# Side-chain edits at the interface between a minibinder and a C-type lectin domain

The starting design was a 63-residue minibinder that rested two helices against a stretch of strand and loop in its target, a C-type lectin domain-containing protein from Percomorphaceae.

Target sequence: TTGRATTLLERSGRWSSAGCDHRKPFFCYDDKLILIRENKTWEEALNYCRQTHHDLVTISNPHQQRWVQERAKNASTPFVWLGLQYGCAARLWLWVTDYVVCYERWASGGRTEACGMSAAMTTGGQHEWVSQRKNETFNFICIKH

Starting design: NKAIEELRETLERFYRLAKRYEEEIANGEPPEGMTRKMYRKLKADIKYLERLLEEEIRKAEAQ

Predicted complex (target, then binder):
Amino acid sequence: TTGRATTLLERSGRWSSAGCDHRKPFFCYDDKLILIRENKTWEEALNYCRQTHHDLVTISNPHQQRWVQERAKNASTPFVWLGLQYGCAARLWLWVTDYVVCYERWASGGRTEACGMSAAMTTGGQHEWVSQRKNETFNFICIKH
Amino acid sequence: NKAIEELRETLERFYRLAKRYEEEIANGEPPEGMTRKMYRKLKADIKYLERLLEEEIRKAEAQ
């Protein structure tokens, strides 16, 4: 039970951003994840998370990816919405939070750079990211501030 | 204009990120979660977006 995190992630963007020391602050990211098993469009999902002062989930490193995919396994839809959208005018993928897109986990051929696209994670298989039209309805994952 | 609004909003967010990084470095506190490489990408994206915004404004004024 105490081995839920590793202290060996320091060099690669941290599986444990605070280090799993005696207070176990590593669980702060995992404890912030909330799977919502309701089917909503991307905009509806974002609004839902924000009504409770959260956001759709941001994933900035492989460790965060692993925690998010553990939540995604419990979804009732084949994808869960992430807080990543394609900026139509900017022509960049943008997290809904103030965070730079650096880490990516796109399925091969799964990134479609077109207006009206947001990213979703598969709930089975490799848990890779796939572009989906915002009007699709899926479960989603919020992250607490 | 919808494109202009999106670009301005994105730039405003990116400016906030850059300012936070710069202030933390100036205060001798390296920012958590943003590396120098990420900061350089952020600055490049800002210049790219500024150029796009200028282009969109010119298009709108030409109509």

The site ran from target G87 to C102, and residue numbers in that range always denote the target. On the binder's first helix, E6 hydrogen-bonded to the backbone of C88, A89 and A90, while L7 lay against A89 and A90, and T10 and F14 against L94. R13 bonded to the backbone of W95 and T97, both R13 and R16 formed salt bridges with D98, and L17 rested on D98 and Y99. On the second helix, M38 met V100 and C102, while Y48, L49 and L52 gathered around A90 and L92.

All structures and outcomes here were computed, and no affinity was measured. A script chose the edits, and each variant was compared with the parent sequence, the best design at that point.

## The two helices along the target's surface

With E6Q and M38I, the target was predicted to be held about as tightly as before. The binder shifted, with Q6 on the first helix touching A89 but making none of the glutamate's backbone hydrogen bonds, and I38 on the second keeping V100 but losing C102. Those contacts appeared dispensable in this pose. The parent sequence was retained.

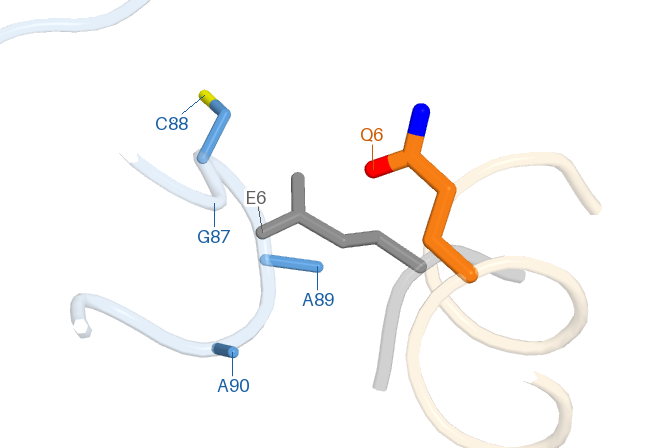
E6Q beside target G87 to A90, with the old side chain in gray, the new one in orange and target residues in blue. The close-ups each come from a single predicted structure, whose polar contacts are dashed; some don't hold up in repeat predictions, and the text doesn't count them.

Swapping in K19R, L42Y and A44M left an equally good predicted binder, so the parent sequence stood. Positions 19 and 44 had no lasting target contact in either form. On the second helix, L42 had only grazed V100, whereas Y42 lay against Y99 and V100 and hydrogen-bonded to the backbone of D98 and V100. Losing the R16 salt bridge and the L17 contact with Y99 may have offset that gain.

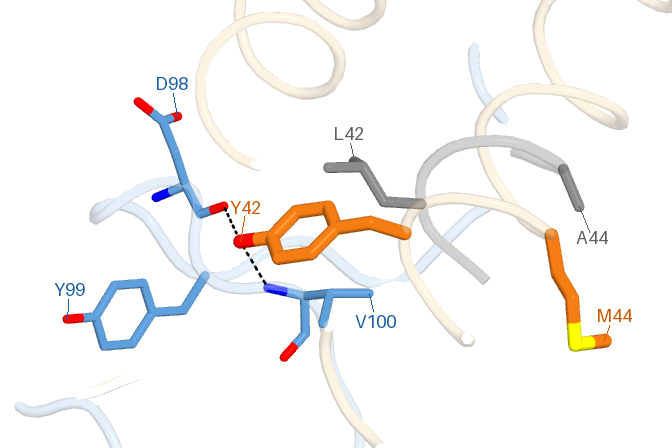
L42Y and A44M with target D98, Y99 and V100.

For F14Y and R16L, both on the first helix, the modelled interface was on a par with that of the parent sequence, which stayed. Y14 merely brushed L94, Y99 and V100, and the uncharged L16 gave up the salt bridge to D98. The binder moved and brought K37 against C102, perhaps compensating.

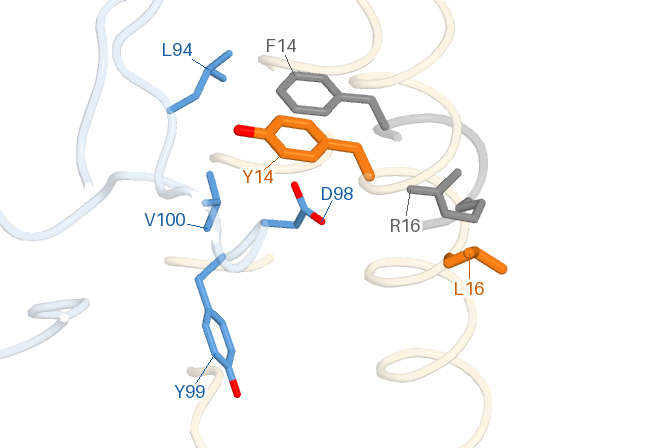
F14Y and R16L with target L94, D98, Y99 and V100.

T10I, K43R and D45V left predicted binding about the same and were not kept. I10 lay on L94 as threonine had, R43 remained off the target, and V45 only skimmed L92 and V100. Binder K41 gained C102, while R16 and L17 lost their contacts with D98. Adding nonpolar surface near the target's leucines brought no net benefit here.

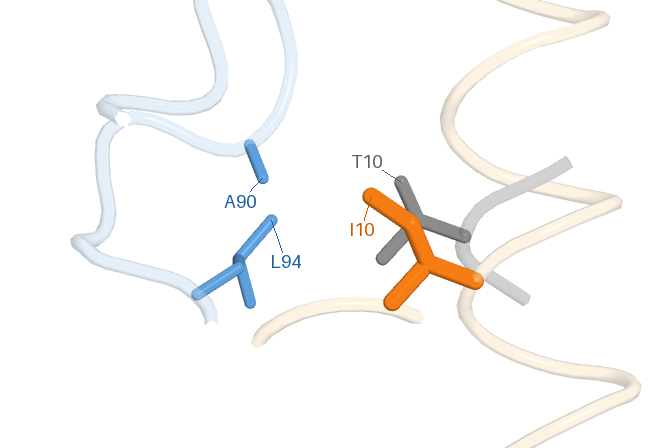
T10I with target A90 and L94.

## The C88 to A90 loop and the approach to D98

With A3I, E6K and L49Y, the target was expected to be held far more weakly, and the variant was discarded. No reliable binding pose emerged. A3 had only grazed A89, but lysine at position 6 could not accept the hydrogen bonds that glutamate probably took from the loop's backbone amides. Tyrosine may also have crowded the place of L49 against A90 and L92.

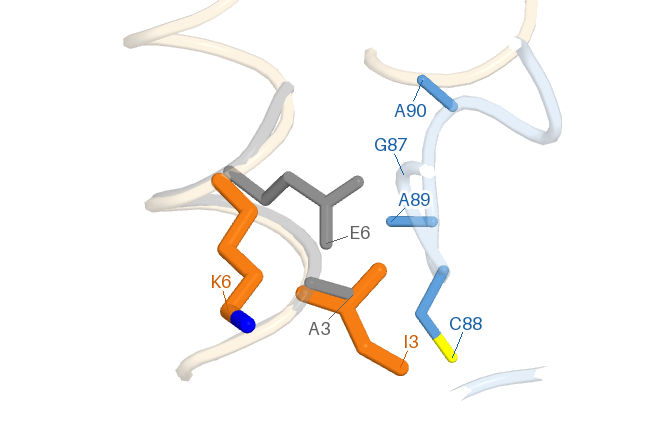
E6K and A3I beside target G87 to A90.

Introducing E6K, L17E and M34Q gave a much weaker predicted binder, which was also set aside. The model could not place it with confidence. Besides reversing the charge at position 6, the edits put a carboxylate where L17 had lain against the acidic D98, a plausible source of repulsion. M34, in a binder loop, had made no lasting contact.

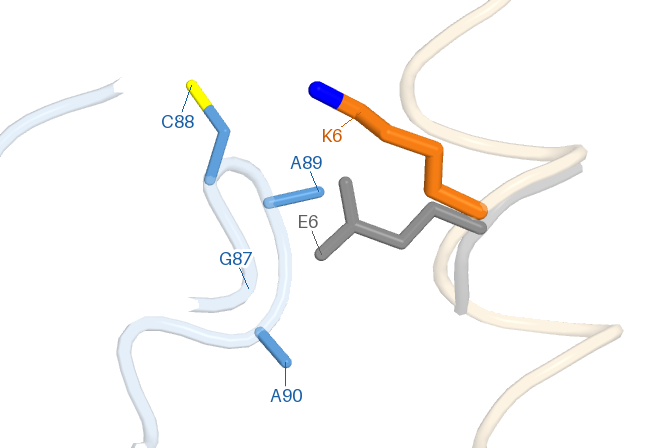
E6K beside target G87 to A90.

For R13V, F14I and L49W, the computed interface was far poorer than that of the parent sequence, which remained. No dependable pose was found. Valine could supply neither the charge nor the hydrogen bonds of R13, isoleucine removed the ring that had met L94, and tryptophan added bulk beside A90 and L92. Their separate effects could not be resolved.

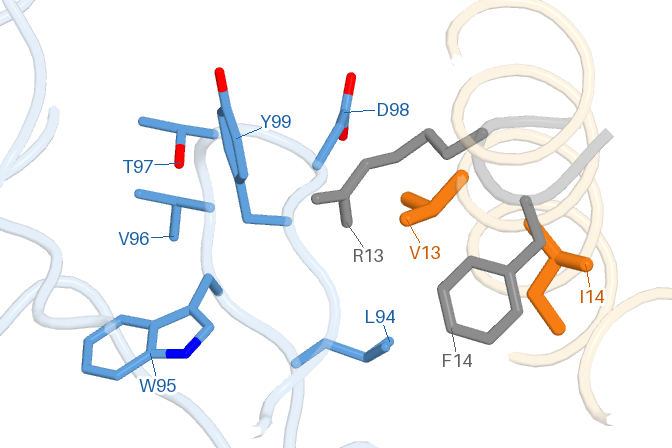
R13V and F14I with target L94 to Y99.

M34S and K37R left predicted binding essentially unchanged and were not adopted. Neither the loop position nor the second-helix position held the target steadily before or after, which probably explained the tolerance. The binder nevertheless shifted, so that L17 reached V100 and its R20 bonded to the D98 backbone.

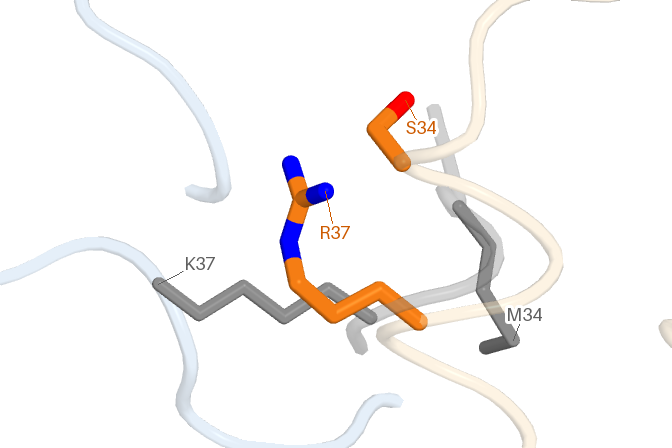
M34S and K37R, with no target residue near enough to be drawn.

With R13V and L17F, the modelled hold on the target was weaker, and the parent sequence stood. V13 still touched D98 but lacked the salt bridge and the backbone bonds to W95 and T97. In a shifted pose, F17 lay on Y99 and V100, and F14 reached L92. The new nonpolar contacts seemed not to replace the arginine's polar ones, although neither edit was tested alone.

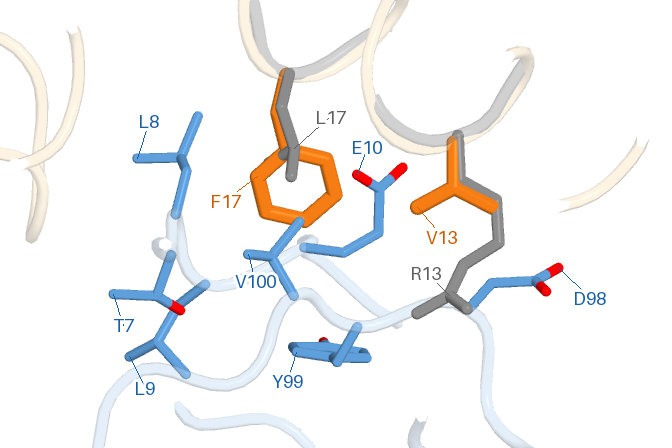
L17F and R13V with target T7 to E10 and D98 to V100.

Substituting E6A, Y48E and L52F produced a far weaker predicted binder, which was dropped. Its placement was uncertain. All three positions had engaged A90: alanine could not make the side-chain hydrogen bonds of E6, glutamate removed the Y48 ring that lay on L92 and presented a hydroxyl to the A90 backbone, and phenylalanine enlarged L52. The combined disturbance of this patch was a likely cause.

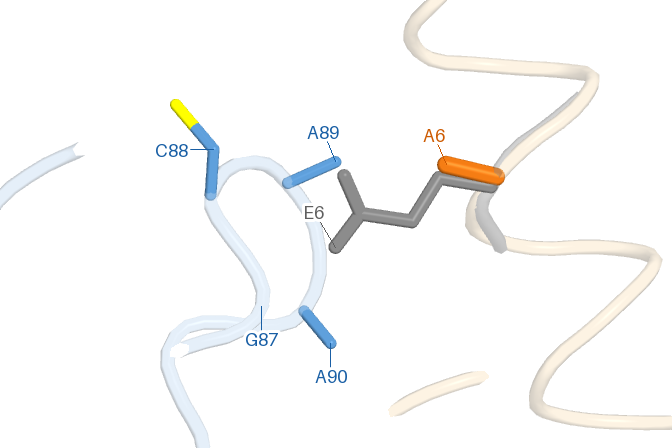
E6A beside target G87 to A90.

For E6Y and R16F, the predicted interface roughly matched that of the parent sequence, which was kept. Y6 rested on A89 and A90 without the backbone bonds, and F16 had no lasting contact. As the binder shifted, L7 lost A89, T10 lost L94 and L17 lost D98, while M34 gained Y99 and K37 gained C102. Contacts toward that end of the site may have made up the difference.

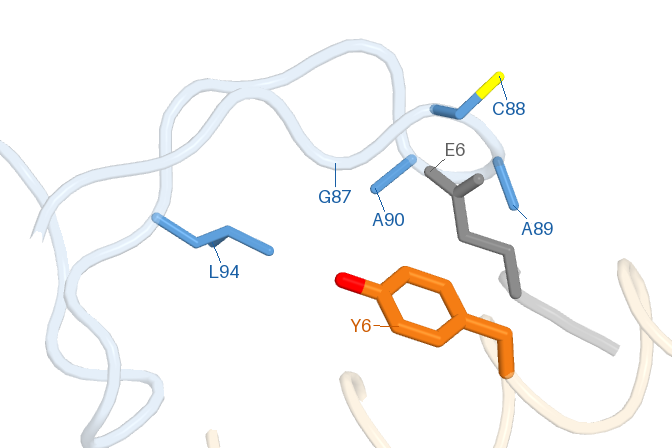
E6Y with target G87 to A90 and L94.

L7K and Y48V left a much weaker binder in the prediction and were rejected. No convincing pose remained. Lysine brought a charge to the position facing the nonpolar A89 and A90, and valine lacked both the reach and the hydroxyl of Y48. Either could have undermined the contact around A90.

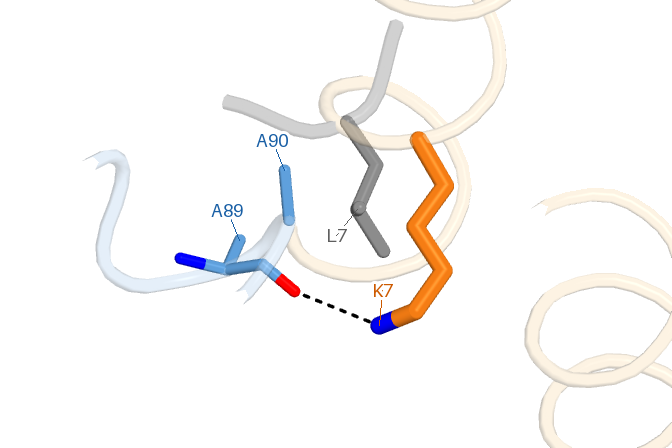
L7K with target A89 and A90.

With K2P, L7I and F14Y, the target was predicted to be held more tightly, and this variant became the parent sequence. Position 2, at the start of the first helix, stayed off the target. I7 kept A89 but lost A90, Y14 lightly touched W93, L94 and Y99 to V101, and K37 gained C102. These modest changes did not clearly explain the improvement, and F14Y had earlier appeared in a neutral variant.

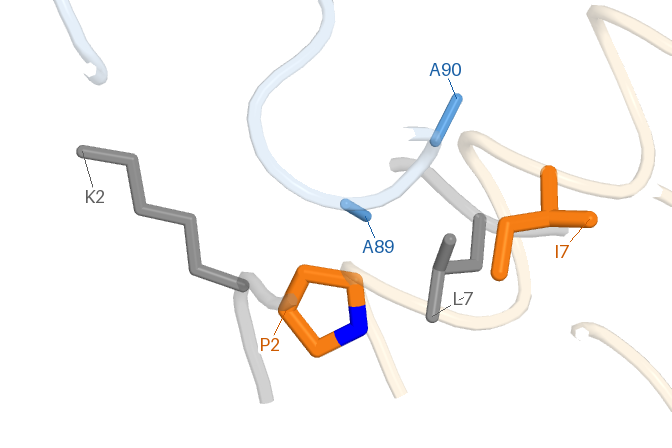
L7I and K2P with target A89 and A90.

## Contacts from L92 to C102 and the neighbouring loop

Swapping in E6D, R13H and L42I gave a far weaker predicted binder than the new parent sequence, which was retained. The variant could not be placed reliably. Aspartate kept the charge of E6 with less reach toward the loop backbone, and histidine, shorter and mostly neutral, was unlikely to preserve the R13 salt bridge with D98. Isoleucine also reshaped a side chain that now lay on V100.

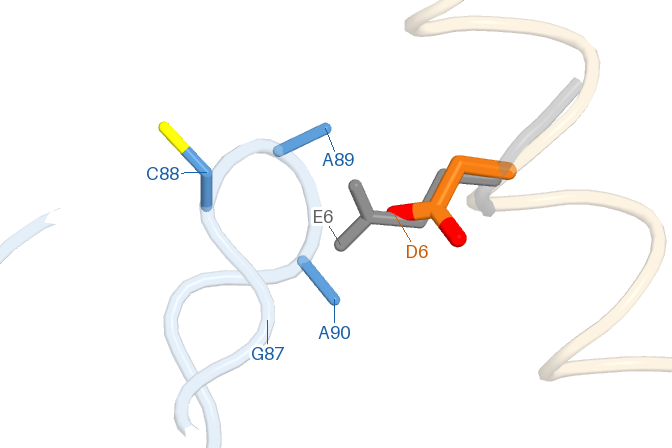
E6D beside target G87 to A90.

For M38L, K41I and D45E, all on the second helix, the modelled interface fell far below that of the parent sequence, and the edits were dropped. No trustworthy pose was obtained. In the parent, M38 met V100 and C102, K41 hydrogen-bonded to the V101 backbone, and D45 lay on L92. Isoleucine could not replace the lysine's amino group, though the other edits may also have contributed.

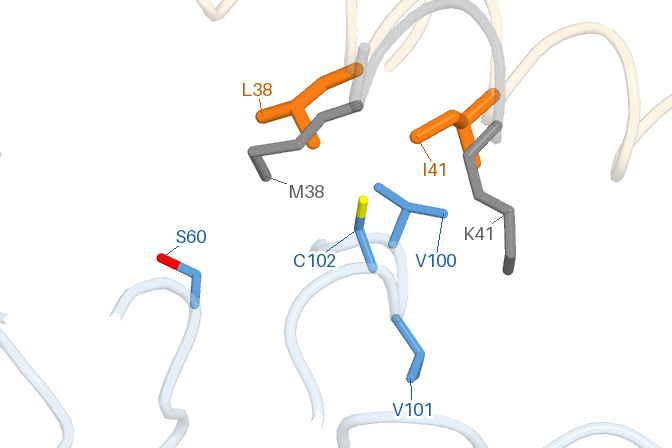
M38L and K41I with target S60 and V100 to C102.

I7F and D45F left predicted binding much weaker and were not carried forward. The binder's position was again unresolved. Both edits put aromatic rings where smaller residues had already reached the target, at A89 and L92 respectively. Crowding was a reasonable inference, since the compact V45 had been tolerated earlier.

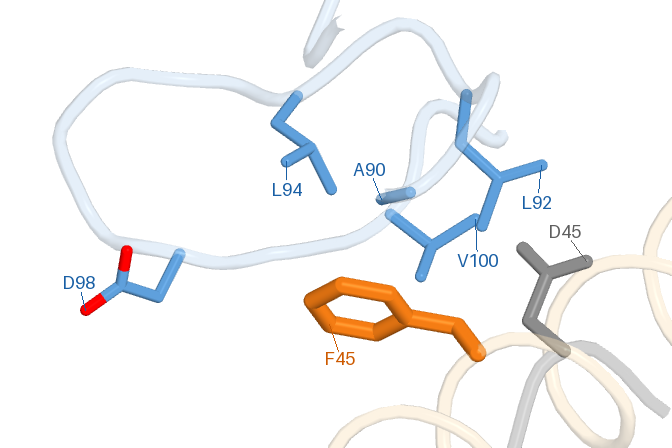
D45F with target A90, L92, L94, D98 and V100.

With L17P and L42Y, the target was expected to be held more tightly, and the variant became the parent sequence. P17 only grazed D98, while Y42 lay on Y99 and V100 and bonded to the backbone of D98 and V100. R13 gained a bond to the V96 backbone, and M38 lost V100. Proline usually strains a helix, but its small size may have made room for the tyrosine. That remained an inference, as L42Y had been part of a neutral variant that still had L17 but differed elsewhere too.

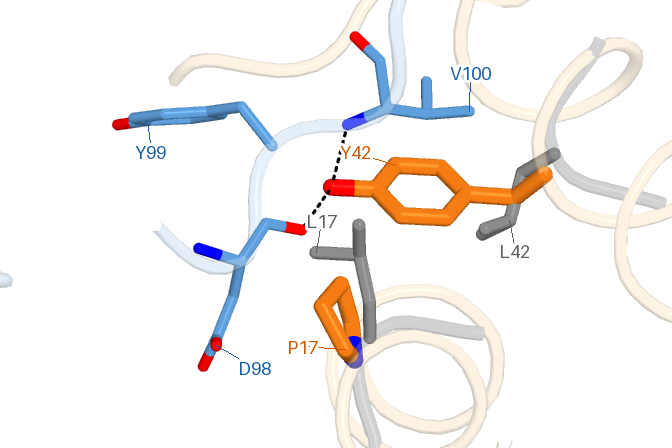
L42Y and L17P with target D98, Y99 and V100.

Introducing E6F, R16P and L49D yielded a far weaker predicted binder, so the parent sequence stood. No secure pose was found. Phenylalanine could not form the hydrogen bonds of E6, although tyrosine had been tolerated there. More plausibly, a proline next to P17 distorted the first helix, or aspartate placed a charge in the nonpolar contact with A90 and L92.

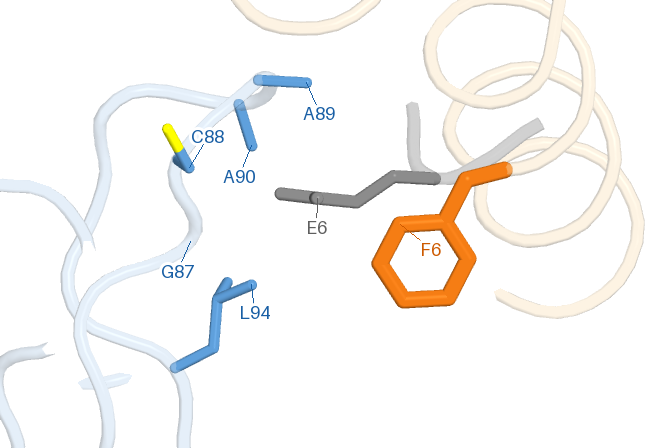
E6F with target G87 to A90 and L94.

## The interface as a whole

The best design carried K2P, L7I, F14Y, L17P and L42Y. It was predicted to bind far better than the starting design, with a confidently modelled interface.

Final design: NPAIEEIRETLERYYRPAKRYEEEIANGEPPEGMTRKMYRKYKADIKYLERLLEEEIRKAEAQ

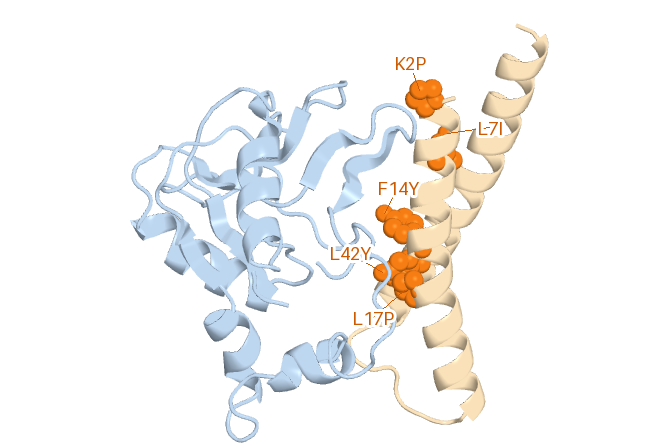
The final complex, with the target in pale blue, the binder in pale orange and the side chains that differ from the start as orange spheres.

Around target A89, A90 and L92, the predictions favored aliphatic side chains at binder positions 7, 49 and 52, with Y48 supplying a ring and a backbone hydrogen bond. E6 suited the backbone of the adjoining loop, although variants carrying glutamine or tyrosine there held their ground.

Near target D98, they favored arginine at position 13, since every variant that replaced it fared worse. In the final model it touched D98 and bonded to the V96 backbone, despite lying near the like-charged target R50. The R16 salt bridge appeared more expendable. Along Y99 to C102, the favored arrangement combined the backbone bonds of Y42 and K41 with packing by Y14, K37 and M38, alongside a small residue at position 17.

The predictions disfavored variants that removed Y48, put a charge or an aromatic ring at position 7 or 49, lengthened D45, or placed an acid at position 17. Because edits always came in groups, these preferences were inferred from combinations. Overall, the modelled target favored close-fitting nonpolar side chains combined with polar groups able to reach its exposed backbone.